The target was futalosine hydrolase from Desulfonatronum.

Target sequence: MTNITGPDSDHPSTLVVVTATVMEMRAVFAHWDGEIPEELGWVERRESWGSLVLLVCGVGPVNAGISLGHLLGGLPGPVGVLNLGVAGAFCLETLPLGKAVLVDEEIWPEYGLLTASGIDPKGIGLSLGKAEEYPVWDRLKLEPEVDAENMKLDVAGLSKVSSLTVSGVSGTAERAEELRTRYAADVENMEGFALAWACRRFKAPFVQVRTISNLVGSRDAKHWDLPGAKRRLAEITRVIFQRIDMECRQ

Starting minibinder: SFQDALQRALDEVDRRVAELDAAGRPRTAEAVQEIIRRAVRRYLGGQDDPDFLAFMLFQMLDDLVVR

Computed backbone of the complex, before any changes:
């Protein structure tokens, strides 16, 4: 039986906060005096506990993987990563607009062999790589509560969800229903799998929190509330950081 | 409210696309996107990053484009 003891537990000295867009970063840090990075850029600020790095990784899994992978390759360790953003829900009855959720699984439904019956993630016989002795095909199981504790982030009370990462946003109700029924996923985003995979490859703890901005595939205005989702993202971020001293100097 | 403003933007897009049709003008991607961009500026402007809102609507309303 392995035991975890005492004050010599490792935790990151650098926290990377990543959003896909400047809009989301600005919402999270609306009352913050520090510099906000431009798109595809990052800024670093020293804190009493270590470094805070703000990264705007860009929309989509290609941008997200490149931006975070490049940053992680250049930062001295140890590094932990918190992804914050909005997401679409597949069911507003269970995940109402503005709800904050903690992602514990990422699914990449676009990887594999495209067949008449859909994508077979194992159909080309080439996995993305391995995580902990297992090949990774189209899914990553995450341990966000363990990773959050390691990073001194407070995610208690957040509902856990499974998330799809897509390059092609689901713009029709038919596509949304197809994804919902095939994968039984709860939310859709455009970055999470790439960010999670980068963290897995670099052995960095990773936490992803999203607030619900819309019903996936809906054209009904009542199923959209981007300002509400941004306000809730800012609110929940303050709770997430309540164990961390984040003072602005300069 | 944001939802009321969004509905008005969507209604404006429908009206302008109908005007394209009535004028015999094609629903190219460029024409539809400009209609969307103008509707967002008119009804969803301010500090909520109207370019990002227009981007979201381009994808959701792409079926208006005739290719």
């Amino acid at each position: 039986m392995t035991n975890i003891t005492g004050p010599d537990s490792d935790h990151p000295s650098t926290l990377v906060v990543v959003t896909a867009t400047v809009m989301e970063m600005r919402a999270v840090f609306a009352h913050w005096d520090g510099e906000i990075p431009e798109e595809l850029g990052w800024v670093e600020r020293r804190e009493s506990w270590g470094s805070l790095v703000l990264l705007v990784c860009g929309v989509g899994p290609v941008n997200a993987g490149i931006s975070l992978g490049h940053l992680l390759g250049g930062l001295p360790g140890p590094v932990g990563v918190l992804n914050l953003g909005v997401a679409g829900a597949f069911c507003l009855e269970t995940l109402p607009l503005g709800k904050a959720v903690l992602v514990d699984e990422e699914i990449w439904p676009e990887y594999g062999l495209l067949t008449a019956s859909g994508i077979d993630p194992k159909g080309i016989g080439l996995s993305l790589g391995k995580a902990e002795e297992y090949p990774v095909w189209d899914r990553l199981k995450l341990e966000p509560e363990v990773d959050a504790e390691n990073m001194k982030l407070d995610v208690a009370g957040l509902s856990k969800v499974s998330s799809l990462t897509v390059s092609g946003v689901s713009g029709t109700a038919e596509r949304a229903e197809e994804l919902r029924t095939r994968y039984a996923a709860d939310v859709e985003n455009m970055e999470g799998f790439a960010l999670a995979w980068a963290c897995r490859r670099f052995k960095a703890p990773f936490v992803q929190v999203r607030t619900i901005s819309n019903l996936v595939g809906s054209r009904d205005a009542k199923h959209w509330d981007l300002p509400g989702a941004k306000r809730r993202l800012a609110e929940i971020t303050r709770v997430i950081f309540q164990r961390i001293d984040m003072e602005c100097r300069q | 409210s944001f939802q009321d403003a969004l509905q008005r933007a969507l209604d404006e897009v429908d009206r302008r696309v109908a005007e394209l049709d009535a004028a015999g003008r094609p629903r190219t991607a460029e024409a539809v996107q400009e209609i969307i961009r103008r509707a967002v500026r008119r009804y969803l402007g301010g500090q909520d990053d109207p370019d990002f809102l227009a981007f979201m609507l381009f994808q959701m309303l792409d079926d208006l484009v005739v290719r």

All structures and binding outcomes here were predicted computationally, and none was measured experimentally.

The first variant of the binder was p.Phe2Leu + p.Asp48Asn + p.Asp49Ile + p.Phe52Leu. Phe2 had rested on target Asp225 and Pro227, Asp48 had paired with target Lys230, Asp49 had touched target Met23, and Phe52 had contacted target Thr21, Met23 and Leu226. The combination was computed to be strongly unfavorable. No reliable binding mode emerged, perhaps because two aromatic rings and a salt bridge were removed together.

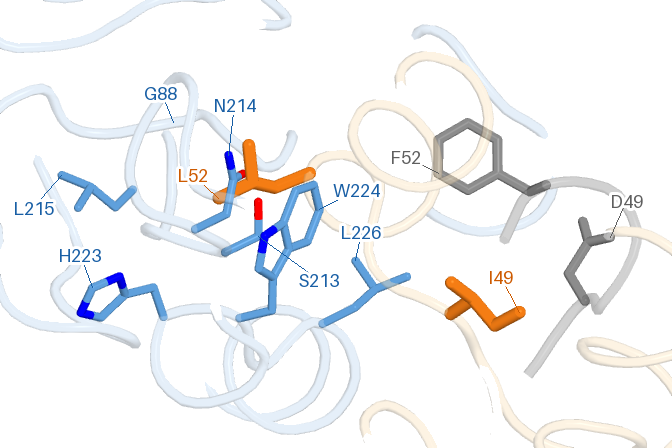
p.Phe52Leu and p.Asp49Ile overlaid on the earlier complex near target Trp224 and Leu226, with old side chains gray, new ones orange and target residues blue. In every panel, a dashed line is a polar contact in that particular model; the discussion ignores those that don't recur across predictions.

Again from the starting design came p.Leu6Phe + p.Gln7Phe + p.Phe52Arg + p.Asp63Glu. Besides Phe52, this replaced Leu6 and Gln7, both against target Ala221 (Leu6 also against Trp224), and Asp63, salt-bridged to target Arg219. It was computed to be highly unfavorable, and the binder could not be placed reliably. Arginine may suit the largely nonpolar site of Phe52 poorly, though it was not tested alone.

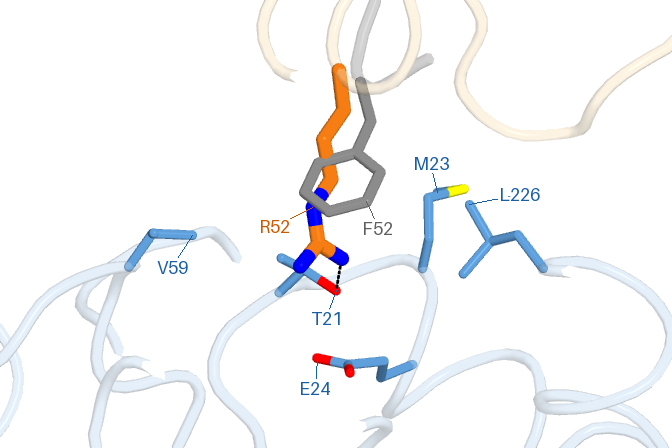
p.Phe52Arg beside target Thr21, Met23 and Leu226.

The variant p.Phe58Tyr + p.Gln59Phe + p.Leu61Ser + p.Leu64Ser altered the third helix and the following loop. Gln59 had touched target Val169, Leu61 had grazed target Arg219, and Phe58 and Leu64 had lacked stable contacts. This set was computed to be strongly favorable and became the working design. The binder shifted, bringing Tyr58 against target Val169 and Trp224 and Phe59 against target Arg219, Asp220, Ala221 and Trp224, while the serines made little or no contact. Binder Asp14 gained a salt bridge to target Arg219 and binder Asp51 engaged target Thr21 and Val22, although the pairing of binder Asp48 with target Lys230 was among the losses. The new arrangement plausibly fitted better, but no single substitution could be credited.

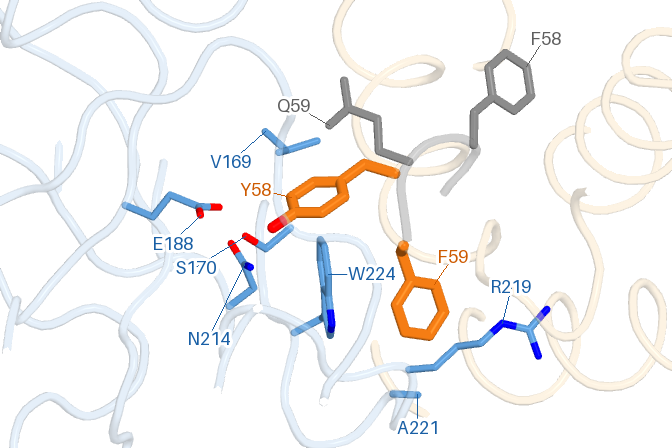
p.Gln59Phe and p.Phe58Tyr near target Val169, Arg219 and Trp224, with the old binder overlaid on the new complex.

On this background came p.Gln3Thr + p.Leu6Phe + p.Met60Ile + p.Ser64Asn. Gln3 had hydrogen-bonded to the backbone of target Lys222 and Trp224, Leu6 had lain against target Ala221 and Trp224, Met60's backbone had bonded to target Arg219, and Ser64 had been free. Computed to be markedly unfavorable, the variant gave no trustworthy complex. Threonine may have been too short to replace glutamine, or phenylalanine too bulky at position 6.

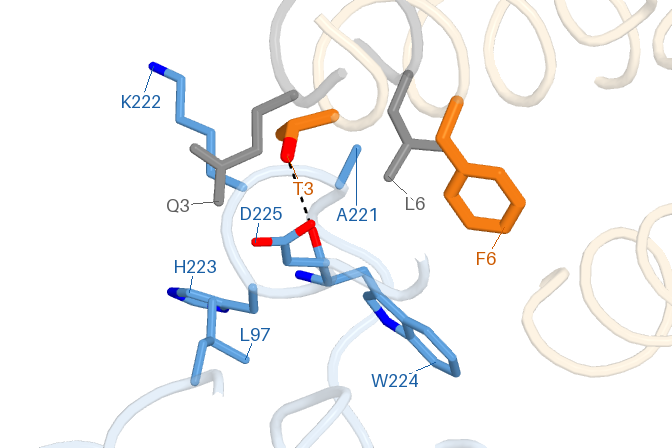
p.Gln3Thr and p.Leu6Phe near target Ala221, Lys222 and Trp224.

The single substitution p.Asp51Ser shortened a third-helix residue that had touched target Thr21 and Met23 and hydrogen-bonded to the backbone of Val22 and Met23. It was computed to be strongly unfavorable. Serine kept only the contact with Thr21. A carboxylate can accept hydrogen bonds from neighboring backbone NH groups, as at the start of this target helix, and a short hydroxyl probably could not do the same.

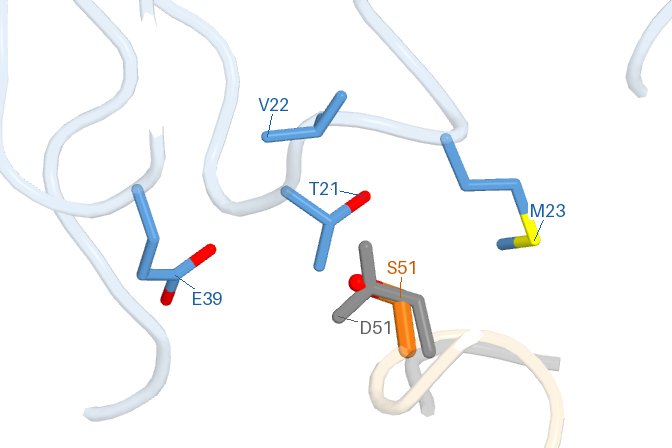
p.Asp51Ser beside target Thr21, Val22 and Met23.

In p.Phe2Lys + p.Phe52Leu + p.Tyr58Phe + p.Asp62Glu, the original residues had contacted, respectively, target Asp225 and Pro227, Leu226, Val169 and Trp224, and Arg219. The result was computed to be very unfavorable, with the binder's placement uncertain. Lost aromatic packing or the missing tyrosine hydroxyl could have contributed, but the effects were inseparable.

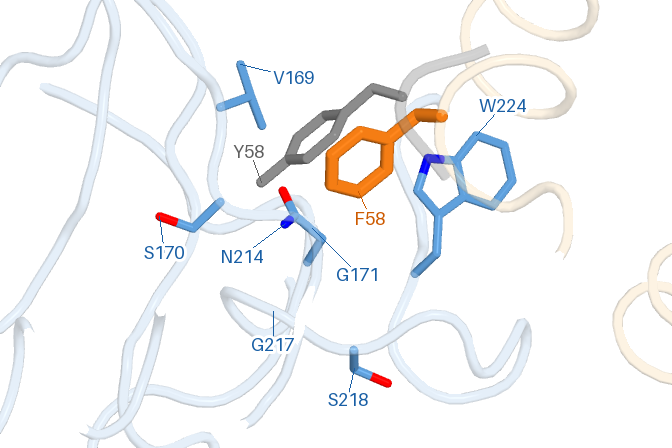
p.Tyr58Phe among target Val169, Ser170 and Trp224.

Next, p.Asp62Ser replaced a loop residue that had leaned on target Arg219. It was computed to be favorable and was carried into the working design. Ser62 nestled against target Gly171 and bonded to Arg219 through its own backbone. Binder Tyr58 gained a hydrogen bond to the backbone of target Ser170, binder Asp63 a backbone-to-backbone bond with target Gly171, and binder Asp49 a salt bridge to target Arg26, while binder Leu6 left target Trp224. The smaller, neutral side chain probably let the two loops approach more closely.

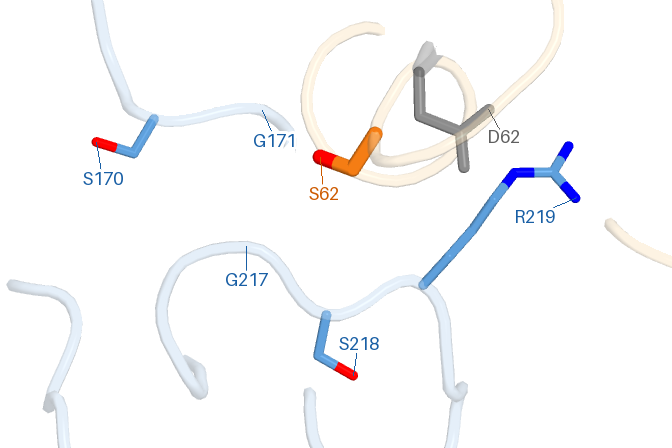
p.Asp62Ser near target Gly171 and Arg219.

With p.Leu6Gln + p.Leu10Phe + p.Phe52Glu + p.Phe59Tyr, the changes fell on side chains lying against target Ala221, Arg219, Leu226 and the Arg219–Trp224 loop, respectively. This was computed to be strongly unfavorable, and no credible complex formed. Polar groups at positions 6 and 52 may have been costly to bury.

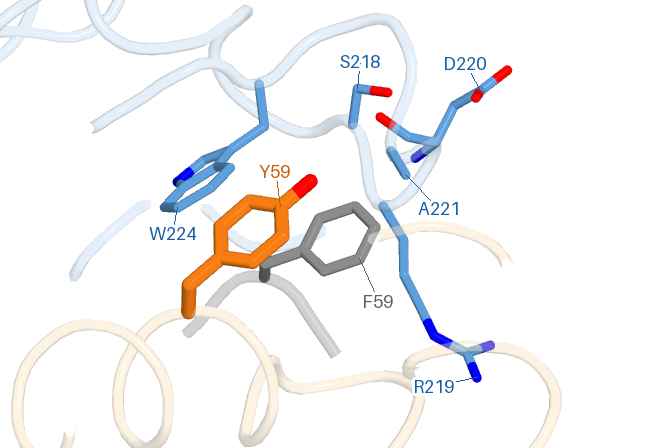
p.Phe59Tyr beside target Arg219, Ala221 and Trp224.

The substitution p.Asp49Tyr replaced the loop aspartate paired with target Arg26. It was computed to be sharply unfavorable. Tyrosine reached target Met23, Leu226 and Lys230, but the binder moved. Despite some gains elsewhere, its first helix lost the contact of Gln7 with target Ala221 and those of Leu10 and Asp14 with target Arg219. Accommodating the ring apparently cost more than its packing returned.

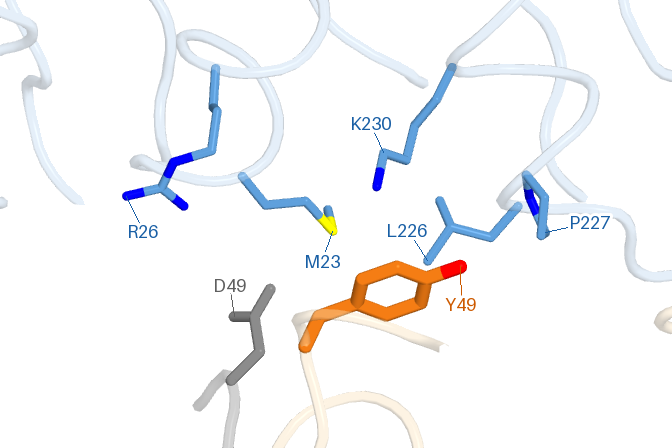
p.Asp49Tyr near target Met23, Arg26, Leu226 and Lys230.

Binder Tyr58, changed by p.Tyr58His, had contacted target Val169 and Trp224 and hydrogen-bonded to the backbone of Ser170. The exchange was computed to be unfavorable. Histidine retained the packing but not the hydrogen bond, probably for lack of reach, and binder Asp49 parted from target Arg26.

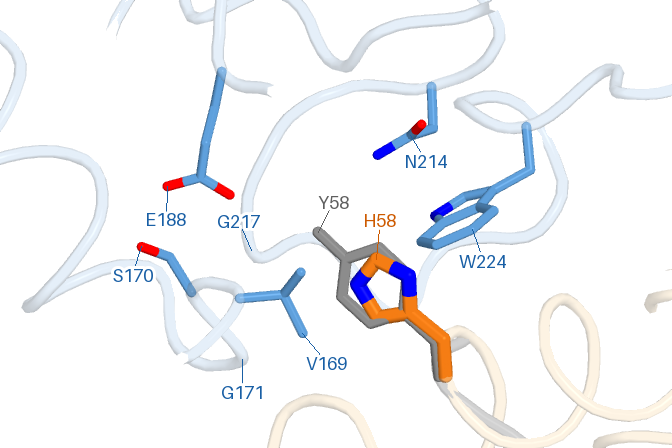
p.Tyr58His among target Val169, Ser170 and Trp224.

In p.Phe59Val, the ring lying across target Arg219, Asp220, Ala221 and Trp224 gave way to a small branched side chain. This was computed to be roughly neutral, so the working design kept Phe59. Valine touched only Trp224, and the Asp49 salt bridge and Ser62 backbone bond disappeared from the binder. However, binder Leu6 and Leu10 gained contacts with target Trp224 and Ala221, respectively, which may have compensated.

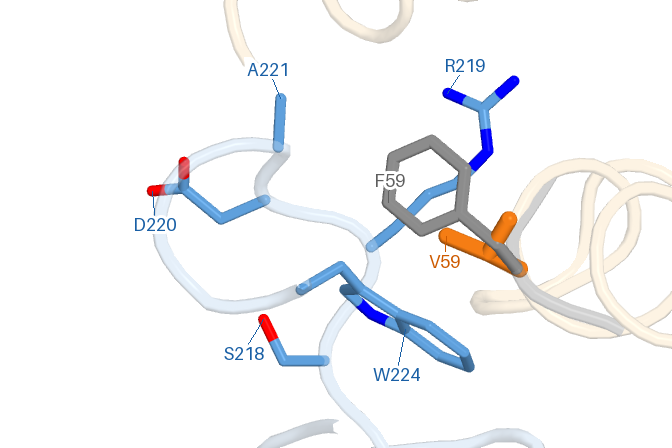
p.Phe59Val beside target Arg219, Ala221 and Trp224.

The variant p.Phe2Trp + p.Phe52Tyr + p.Phe59Gln + p.Asp63Gly replaced the rings against target Pro227, Leu226 and Trp224, along with Asp63, which had bonded to the backbone of target Gly171 and Ala173 while sitting near the like-charged Glu174. It was computed to be unfavorable. The binder shifted: Trp2 and Tyr52 touched more of the target and Gln59 reached target Val169 and Ser170, but Gly63 disengaged and binder Asp51 lost its hold on target Thr21 and Val22. Those losses may have outweighed the broader packing.

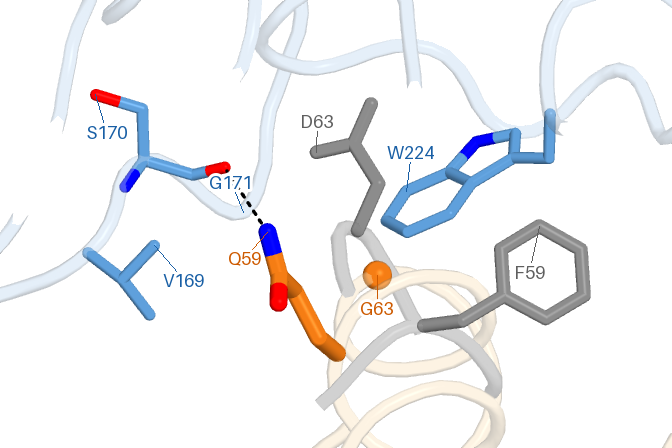
p.Phe59Gln and p.Asp63Gly near target Val169, Ser170 and Gly171, with the old binder overlaid on the new complex.

Then p.Phe55Ala removed a third-helix ring that had rested on target Val86 and Leu226. It was computed to make little difference and was not adopted. Alanine only brushed target Trp224 and Leu226, binder Tyr58 settled against target Ser170, and the binder's Asp49 salt bridge was lost. The contacts did not explain why so large a truncation was tolerated.

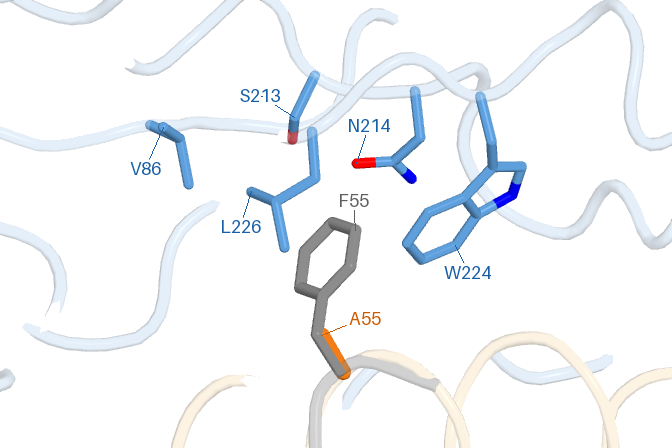
p.Phe55Ala near target Val86, Trp224 and Leu226.

The substitution p.Asp63Gln lengthened and neutralized the residue bonded to target Gly171 and Ala173, close to Glu174. It was computed to be strongly unfavorable. Gln63 made no lasting contact, binder Ser62 released target Gly171 and Arg219, and binder Asp49 left target Arg26. Aspartate's short reach to the backbone at the start of a target helix probably secured this loop, outweighing any repulsion from Glu174.

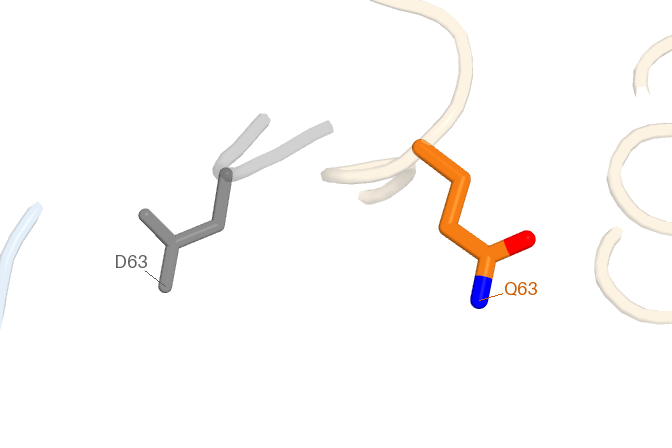
p.Asp63Gln, with the old binder overlaid on the new complex and no target residue near enough to show.

In p.Asp14Trp + p.Asp51Leu + p.Phe52Trp + p.Ser64Gln, Asp14 had paired with target Arg219, Asp51 had bonded to target Val22 and Met23, Phe52 had touched target Leu226, and Ser64 had skimmed Arg219. The set was computed to be highly unfavorable and yielded no dependable structure. Leucine's side chain cannot hydrogen-bond, so position 51 was one plausible cause.

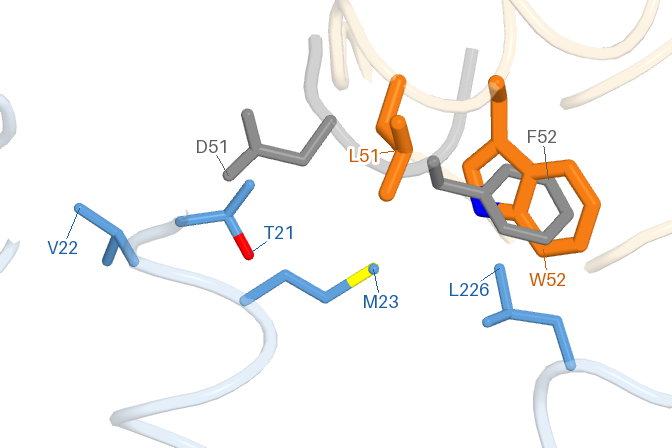
p.Asp51Leu and p.Phe52Trp near target Val22, Met23 and Leu226.

The variant p.Gln3Asn + p.Asp14Glu + p.Tyr58Ala + p.Asp63Phe changed the Arg219 salt-bridge partner, Asp14, and the residues bonded to the target backbone at Lys222 and Trp224 (Gln3), Ser170 (Tyr58), and Gly171 and Ala173 (Asp63). It was computed to be strongly unfavorable, leaving the binding mode unresolved. This was consistent with the single substitutions at positions 58 and 63.

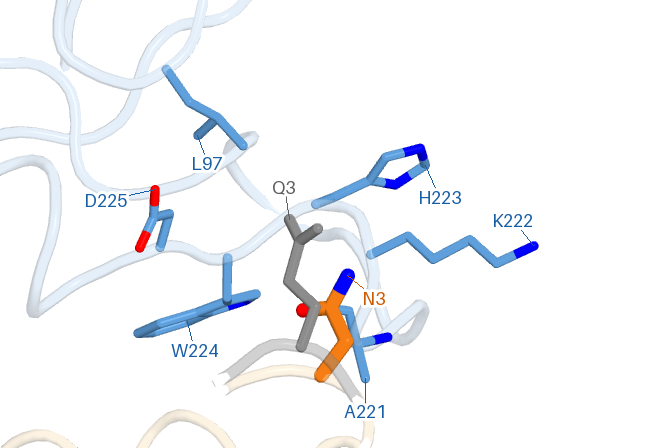
p.Gln3Asn beside target Lys222 and Trp224.

With p.Asp14Gln + p.Asp51Arg + p.Met60Glu + p.Ser64Asp, the changes fell on Asp51, bonded to target Val22 and Met23, and on residues that had met target Arg219 by a salt bridge (Asp14), a backbone bond (Met60) or a glancing contact (Ser64). The outcome was computed to be very unfavorable, without a reliable complex. Arginine at position 51 would be a poor partner for backbone NH groups, though the other changes may also have mattered.

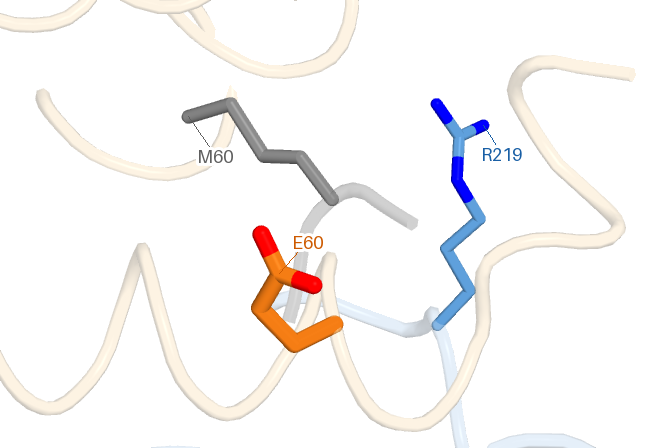
p.Met60Glu overlaid on the earlier complex beside target Arg219.

The best design overall carried p.Phe58Tyr + p.Gln59Phe + p.Leu61Ser + p.Asp62Ser + p.Leu64Ser. It was computed to be far more favorable than the start, with a confidently predicted interface.

Final sequence: SFQDALQRALDEVDRRVAELDAAGRPRTAEAVQEIIRRAVRRYLGGQDDPDFLAFMLYFMSSDSVVR

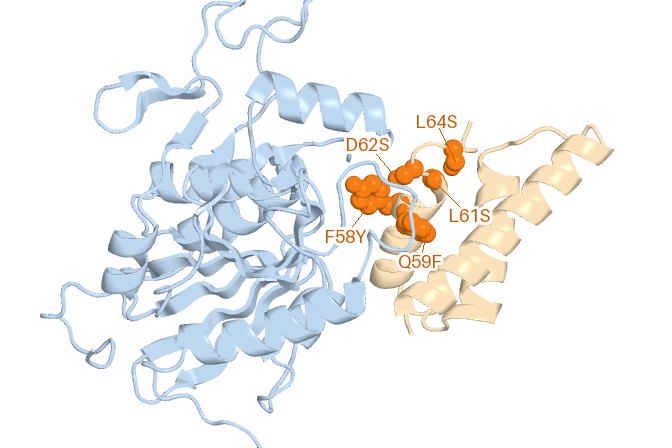
The whole final complex, with the target pale blue, the binder pale orange and side chains that differ from the start as orange spheres.

Against this target, the predictions favored well-placed hydrogen bonds to its backbone: binder Asp51 to target Val22 and Met23, binder Tyr58 to target Ser170, and binder Asp63 to target Gly171 and Ala173, with a small, neutral serine at binder position 62. Binder Phe2, Gln3, Leu6, Leu10, Asp14, Phe52 and Met60 lined the target from Arg219 to Pro227 with nonpolar packing, hydrogen bonds and a salt bridge, but changed only in combinations, so their individual needs remained uncertain. Binder positions 55 and 59 each tolerated a smaller nonpolar side chain, and the salt bridge to target Arg26 appeared dispensable. The predictions argued against replacing the aspartates at binder positions 51 and 63, shortening Tyr58, or adding a bulky ring at position 49, where extra packing came with displacement of the binder.